Biochemist: The target is a bacterial transcriptional activator domain-containing protein from Bacillales: MWAESERQRLQLQWVQTAVKVVDWYYANDEWDKAITLCLDICHRYPLEEEAYFFLMKIFADMGRHSSVHKQYDQLTSVLWNELQEQPNPAITEWYQLWKQKNKE

The starting binder is a nanobody, numbered sequentially along its chain: EVQLVESGGGLVQPGGSLRLSCAASDYTLSIFFMGWYRQAPGKGREFVAAISILGLTGYADSVKGRFTISRDNSKNTVYLQMNSLRAEDTAVYYCAADLSRSRGNHYWGQGTQVTVSS

Structure prediction before any mutation:
């Protein structure tokens, strides 16, 4: 119906804009602002994988390695519990590369 | 291991154009901040251009308005379009992929030579 279709369009627009703003904050080392926005995205849209991914990247750059692991585990858990799915393979690929580089 | 391969370098006259490509076969480049760097003989490697995860671009002052970085995630490739080339642009150009910006997590290609001869 038109009202439901419009709601979905507005939701998609908001998420797309918010993720672009996160990208800008991350590129400009505004880590606190990027984290705050990511957490807002995750609260509103718990299945939005991009927000978890940016959190992982930010925590990795801050040297907060346990937080990287926690975010990946949380993403994996929420996708499995809600959708019986695994994370986007690209996110898993990043995580495995990151773990490999940081064992040393 | 991320293996980056640059291509598109060559000899070109001043004012000419070249398009460099950077590709990987083993990893999805869209997960990285991507950049181009260059190194002239006897000098250190210097920043040229960068593109963020979602497409924000940044450039060194010396190339602004002449060079354009772009990415095509469907081809798993990053490009550097170089226009209005000058002799001082002569260098080996390196593609870099940043896993993490802070801890030396750059992956580098082997480089492609660009020579602008007047």

Structural biologist: Nothing here is measured; all structures and effects on binding are a model's predictions.

Biochemist: With the starting nanobody as the template, what does S52H/L54G in CDR2 do?

Structural biologist: It is predicted to weaken binding. In the template, S52 and the backbone of L54 hydrogen-bond to target D23, while the leucine rests against target V19, K20 and D23. The mutant has no reliable placement. Histidine may crowd the site, and glycine removes a hydrophobic side chain, but the effects can't be separated.

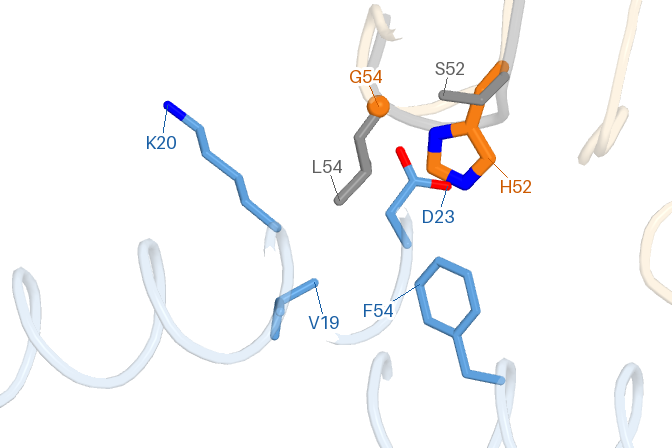
S52H/L54G near target V19, K20 and D23, with old side chains gray, new ones orange and target residues blue. Throughout, dashed lines are the polar contacts of just the one model drawn; some don't hold up in repeat predictions, and the text doesn't count them.

Biochemist: What about S100F/R101N in CDR3?

Structural biologist: Predicted affinity is lower, and the model cannot settle on a pose. Binder S100 hydrogen-bonds to target D61, while R101 forms a salt bridge with target D29 and hydrogen-bonds to the backbone of target Y26 and A27. Phenylalanine lacks the hydroxyl and asparagine lacks the charge and reach, so either could be responsible.

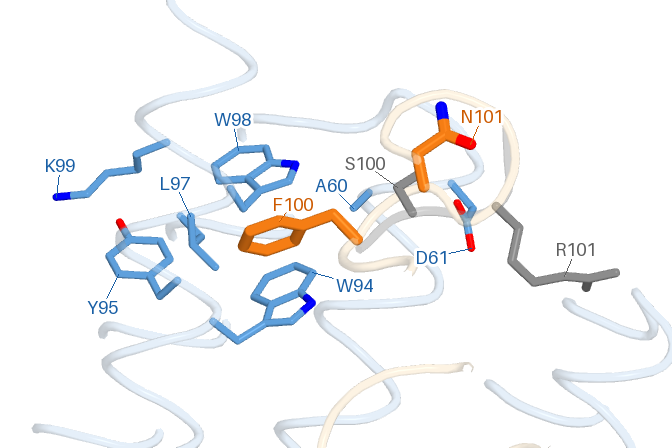
S100F/R101N with target A60, D61, W94 and W98.

Biochemist: And L56E/N105D, in CDR2 and CDR3?

Structural biologist: The modelled interaction gets weaker, with no dependable pose. Binder L56 lies against target W24, and N105 only grazes target K101 and N102. A carboxylate is probably a poor partner for the tryptophan, especially near target D23, though N105D may contribute.

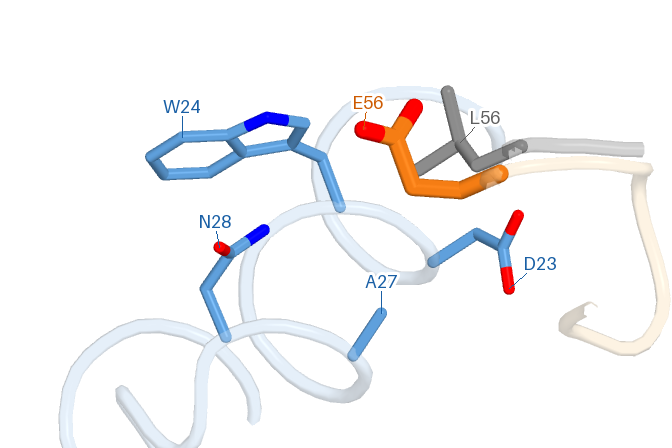
L56E beside target D23, W24, A27 and N28.

Biochemist: How does F32Y/S52N/G55D fare, across CDR1 and CDR2?

Structural biologist: It is predicted to be damaging, and its placement is uncertain. Binder F32 brushes target L97, S52 hydrogen-bonds to target D23, and G55 sits at that aspartate's edge. Losing the serine or bringing in a like charge could plausibly disturb the site.

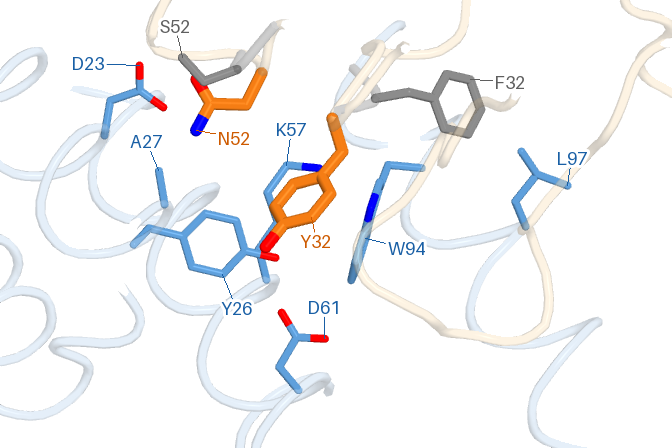
F32Y/S52N with target D23, Y26, K57 and L97.

Biochemist: What happens with L56V/N105Y?

Structural biologist: Predicted affinity increases. Valine keeps the leucine's contact with target W24 and adds target A27. Where asparagine hardly reaches the target, tyrosine lies against its A60, W98 and K101. A ring suits those nonpolar surfaces, including the lysine's hydrocarbon stem. Either mutation could supply the gain, and both enter the template.

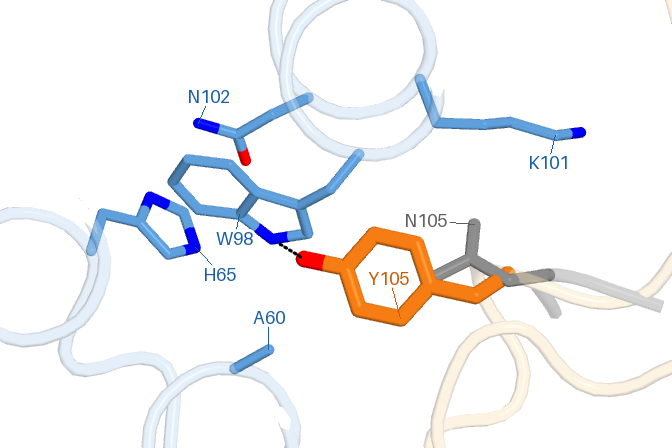
N105Y among target A60, W98, K101 and N102.

Biochemist: Then L99V/Y105G, both in CDR3?

Structural biologist: Predicted affinity falls sharply, and no convincing pose emerges. Binder L99 nestles against target W94, L97 and W98, with a backbone hydrogen bond to W94, and Y105 covers target A60, W98 and K101. Shrinking both probably leaves this hydrophobic patch underfilled.

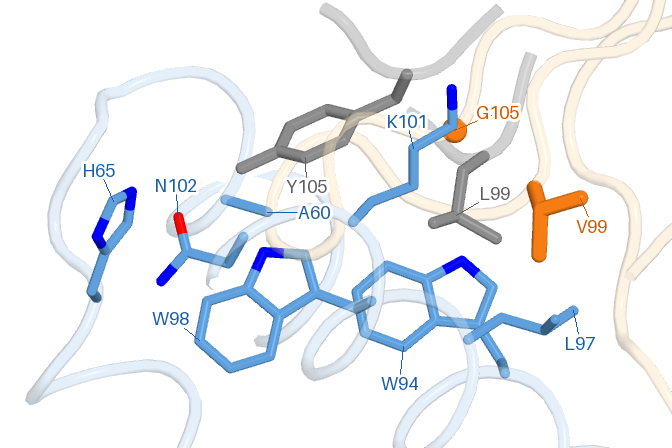
L99V/Y105G near target W94, L97, W98 and K101.

Biochemist: What does S100T do alone?

Structural biologist: It is predicted to strengthen binding, and it joins the template. Threonine preserves the serine's hydrogen bond to target D61 and adds packing against target K57, A60 and D61, presumably helped by its extra methyl group. Other contacts rearrange: binder D98 gains a salt bridge with target K101, for instance, while binder Y105 loses its packing on target W98 and K101.

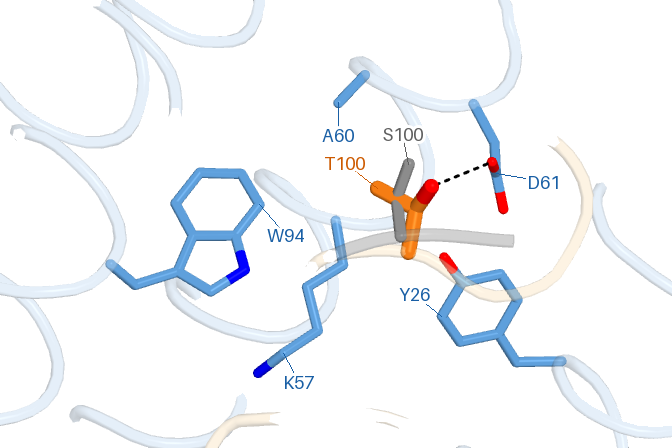
S100T beside target K57, A60 and D61.

Biochemist: And L54F in CDR2?

Structural biologist: Predicted affinity is much lower. Like the leucine, the ring touches target V19, D23 and F54, and the backbone hydrogen bond to D23 survives. It trades target K20 for target E50. That modest change doesn't explain so large a drop.

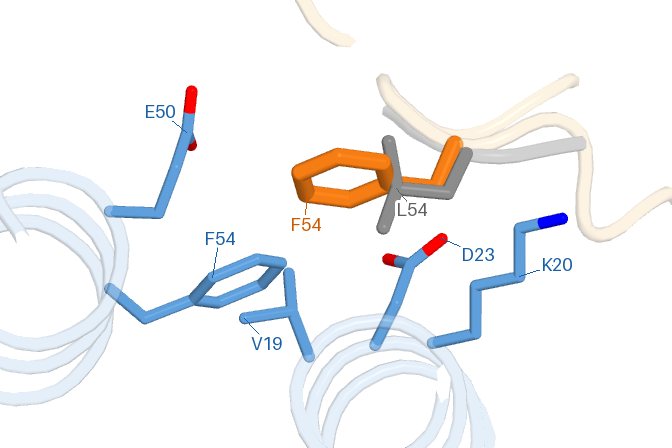
L54F with target V19, K20, D23, E50 and F54.

Biochemist: What about V56A/D98I/L99Y?

Structural biologist: The modelled interaction gets far weaker, and the nanobody adopts a different pose. Alanine at 56 meets target F53 instead of W24 and A27. Isoleucine at 98 has no stable contact to replace the salt bridge with target K101. Tyrosine at 99 lies on target L12, away from the leucine's site at target W94, L97 and W98. That site may fit leucine closely, but these new contacts reflect the whole binder moving.

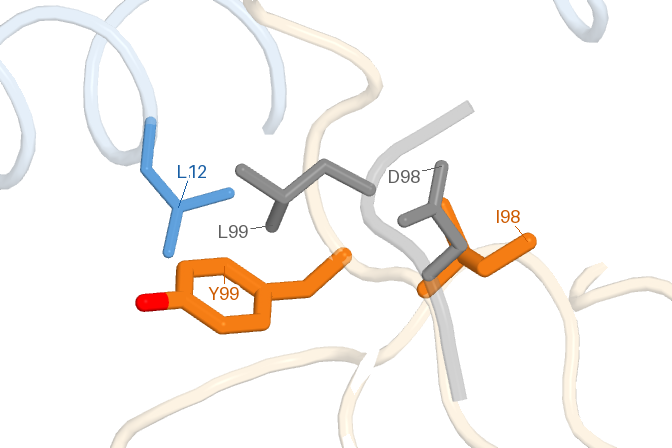
D98I/L99Y with target L12.

Biochemist: How does L54F/T100Q/R103G do?

Structural biologist: It is predicted to be severely damaging, with no trustworthy pose. In the template, L54 sits at target V19, K20, D23 and F54, while T100 and R103 both touch and hydrogen-bond to target D61. Glutamine may be too long to stand in for threonine, but L54F alone already lowers predicted affinity greatly on this template, so the other mutations are hard to judge.

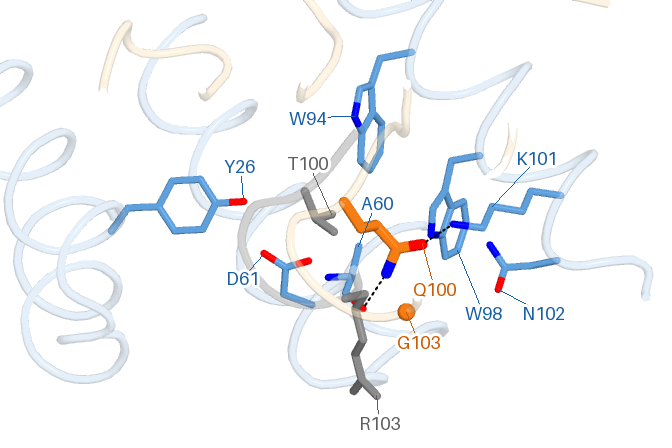
T100Q/R103G near target A60, D61 and W98.

Biochemist: And Y27F/R101Y, in CDR1 and CDR3?

Structural biologist: Predicted affinity decreases steeply, and the binding position is unresolved. Binder Y27 rests on target E93 and L97, and phenylalanine retains its ring. Tyrosine at 101 cannot reproduce the arginine's salt bridge with target D29, and may miss its hydrogen bond to the backbone of target A27. That seems the likelier cause, though it isn't isolated.

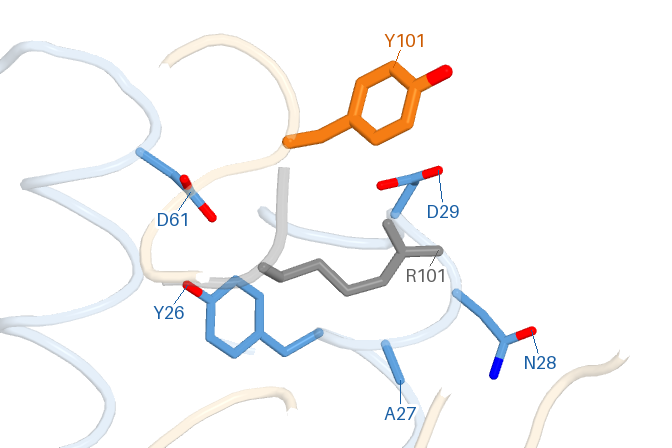
R101Y beside target Y26, A27, D29 and D61.

Biochemist: What comes of F33M/S52P, in CDR1 and CDR2?

Structural biologist: It is predicted to weaken binding greatly, leaving no credible pose. Methionine replaces the ring that sits against target Y26, while proline removes the hydroxyl that bonds to target D23 and constrains the backbone. Either loss could matter.

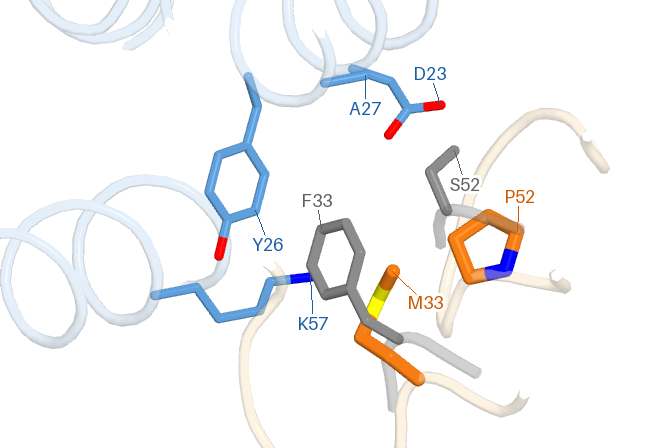
F33M/S52P with target D23, Y26, A27 and K57.

Biochemist: And T28S/I53L, in those same loops?

Structural biologist: This pair is predicted to be advantageous and is carried forward. Binder T28 skims target E93, whereas serine makes no lasting contact. Leucine at 53 touches target F54 and K57, just as isoleucine does. The backbones of binder I31 and L99 gain hydrogen bonds to target K57, while binder D98 loses its salt bridge. The loops may seat better around K57, but neither mutation can take the credit alone.

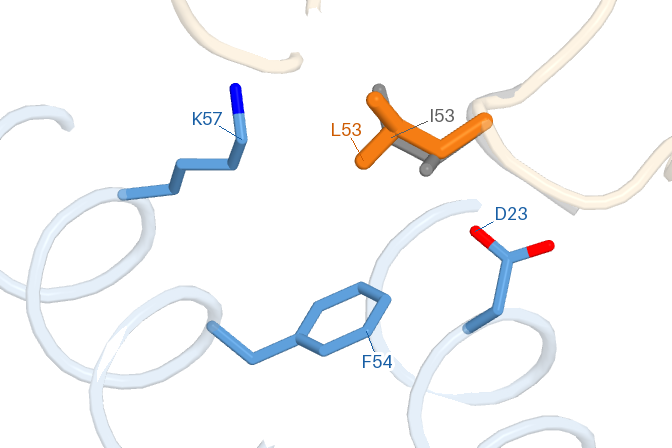
I53L near target D23, F54 and K57.

Biochemist: What does H106Y in CDR3 do?

Structural biologist: Predicted affinity drops a long way. The histidine's backbone hydrogen-bonds to target K101, but tyrosine has no persistent target contact. The pose shifts, and binder T100 loses its packing on target K57 and its hydrogen bond to target D61. Since tyrosine has the same backbone, the effect is probably indirect, perhaps through the loop's shape.

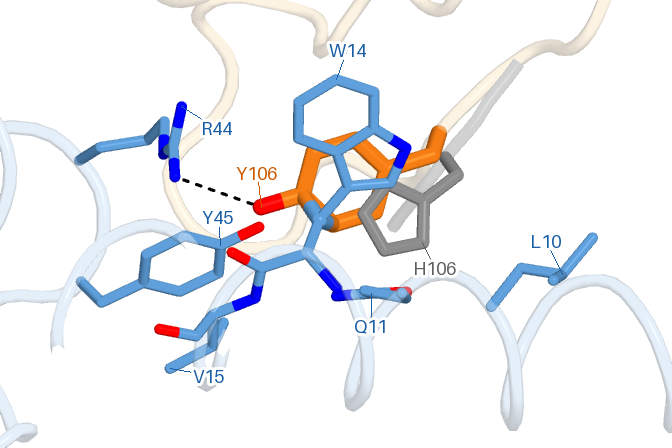
H106Y with target L10, Q11, W14, V15, R44 and Y45.

Biochemist: How about V56H in CDR2?

Structural biologist: The modelled interaction gets weaker. Histidine keeps the valine's contact with target W24, and both touches and hydrogen-bonds to target D23, but gives up target A27. A compact nonpolar side chain appears to suit this spot better, despite the extra hydrogen bond.

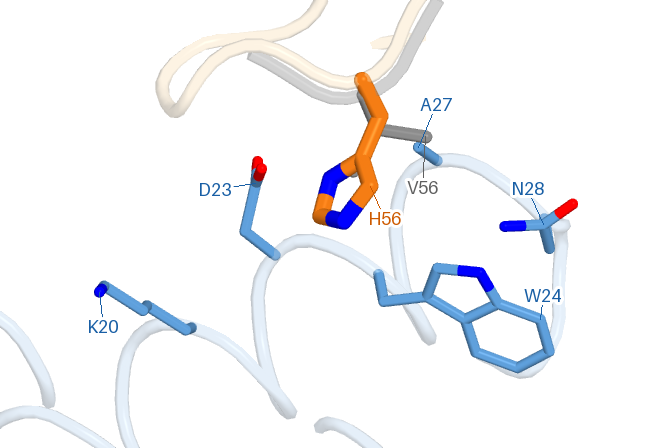
V56H beside target D23, W24 and A27.

Biochemist: And Y27F/T100P?

Structural biologist: It is predicted to be very damaging, and the model finds no clear placement. Binder Y27 lies against target L97, while T100 fits against target K57, A60 and D61. Proline removes the hydroxyl that bonds to D61 and may distort CDR3. Still, Y27F appears in two mutants with much lower predicted affinity, so it cannot be assumed harmless.

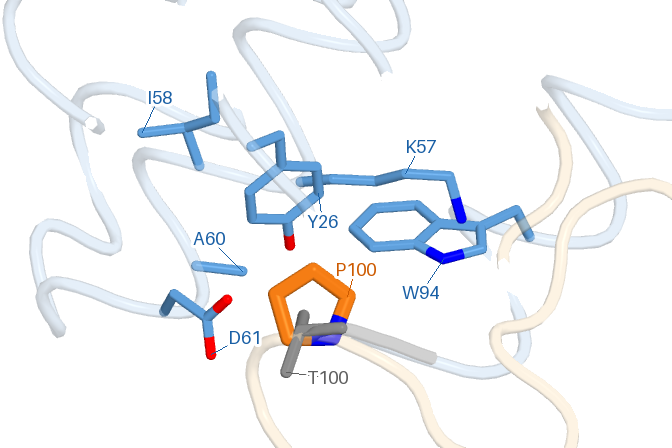
T100P among target K57, A60, D61 and W94.

Biochemist: What about L29I/L54F/R103G, one in each CDR?

Structural biologist: Predicted affinity is higher, and all three are kept. Neither leucine nor isoleucine at CDR1 position 29 has a regular target contact. Phenylalanine at 54 retains the leucine's contacts with target V19, K20 and D23, including the backbone hydrogen bond, and adds target F54, which binder L53 no longer touches. Glycine at 103 gives up the arginine's contacts with target D61.

L54F alone is predicted to be strongly damaging on an earlier template, so context evidently matters. The neighboring I53L might accommodate the ring, or L29I and R103G might supply the gain; the contacts don't settle it.

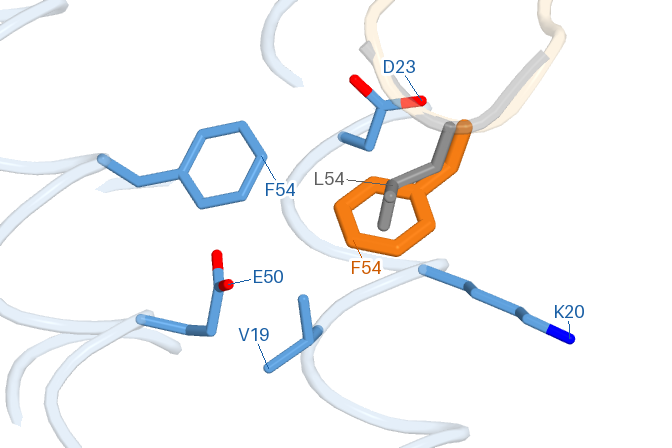
L54F among target V19, K20, D23, E50 and F54.

Biochemist: Which design comes out best overall?

Structural biologist: That last mutant, carrying T28S/L29I/I53L/L54F/L56V/S100T/R103G/N105Y relative to the start. Its predicted affinity is far higher than the starting nanobody's, and its interface is modelled with confidence.

Its sequence is: EVQLVESGGGLVQPGGSLRLSCAASDYSISIFFMGWYRQAPGKGREFVAAISLFGVTGYADSVKGRFTISRDNSKNTVYLQMNSLRAEDTAVYYCAADLTRSGGYHYWGQGTQVTVSS

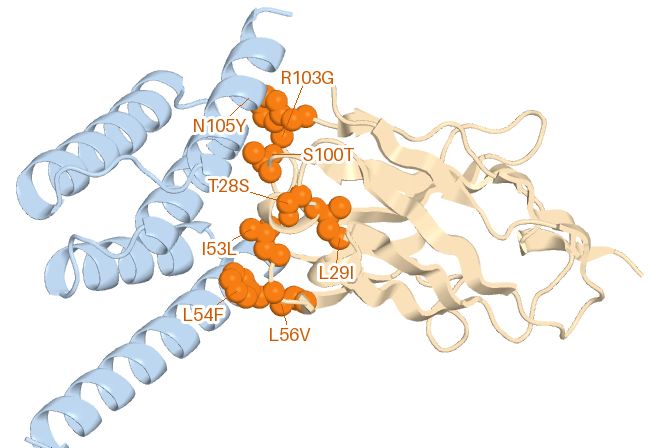
The final complex, with the target pale blue, the binder pale orange and side chains that differ from the start as orange spheres.

Biochemist: So what does this target want from a binder?

Structural biologist: The predictions favor hydrophobic coverage of its helices, held in place by a few polar anchors. Binder L99 fills the patch at target W94, L97 and W98, with the ring of Y105 against target W98 and K101. In CDR1, binder Y27 and F32 cover target L97, I31 meets target F53, A90 and W94, and F33 meets target Y26. In CDR2, the favored arrangement is leucine at 53 against target K57, a large hydrophobic residue at 54 by target V19 and K20, and valine at 56 against target W24 and A27. Phenylalanine at 54 is favored only alongside other changes.

For anchors, the predictions favor serine at binder 52 for target D23, threonine at 100 for target D61, and arginine at 101 for target D29 and the nearby backbone. Binder backbone hydrogen bonds to target D23, K57, D61, W94 and K101 complete the interface.

They disfavor histidine at binder 56 and tyrosine at 106. With less certainty, because these mutations come in combinations, they also argue against replacing binder S52, L99 or R101, putting proline or a bulky residue at 100, and adding negative charge near target D23.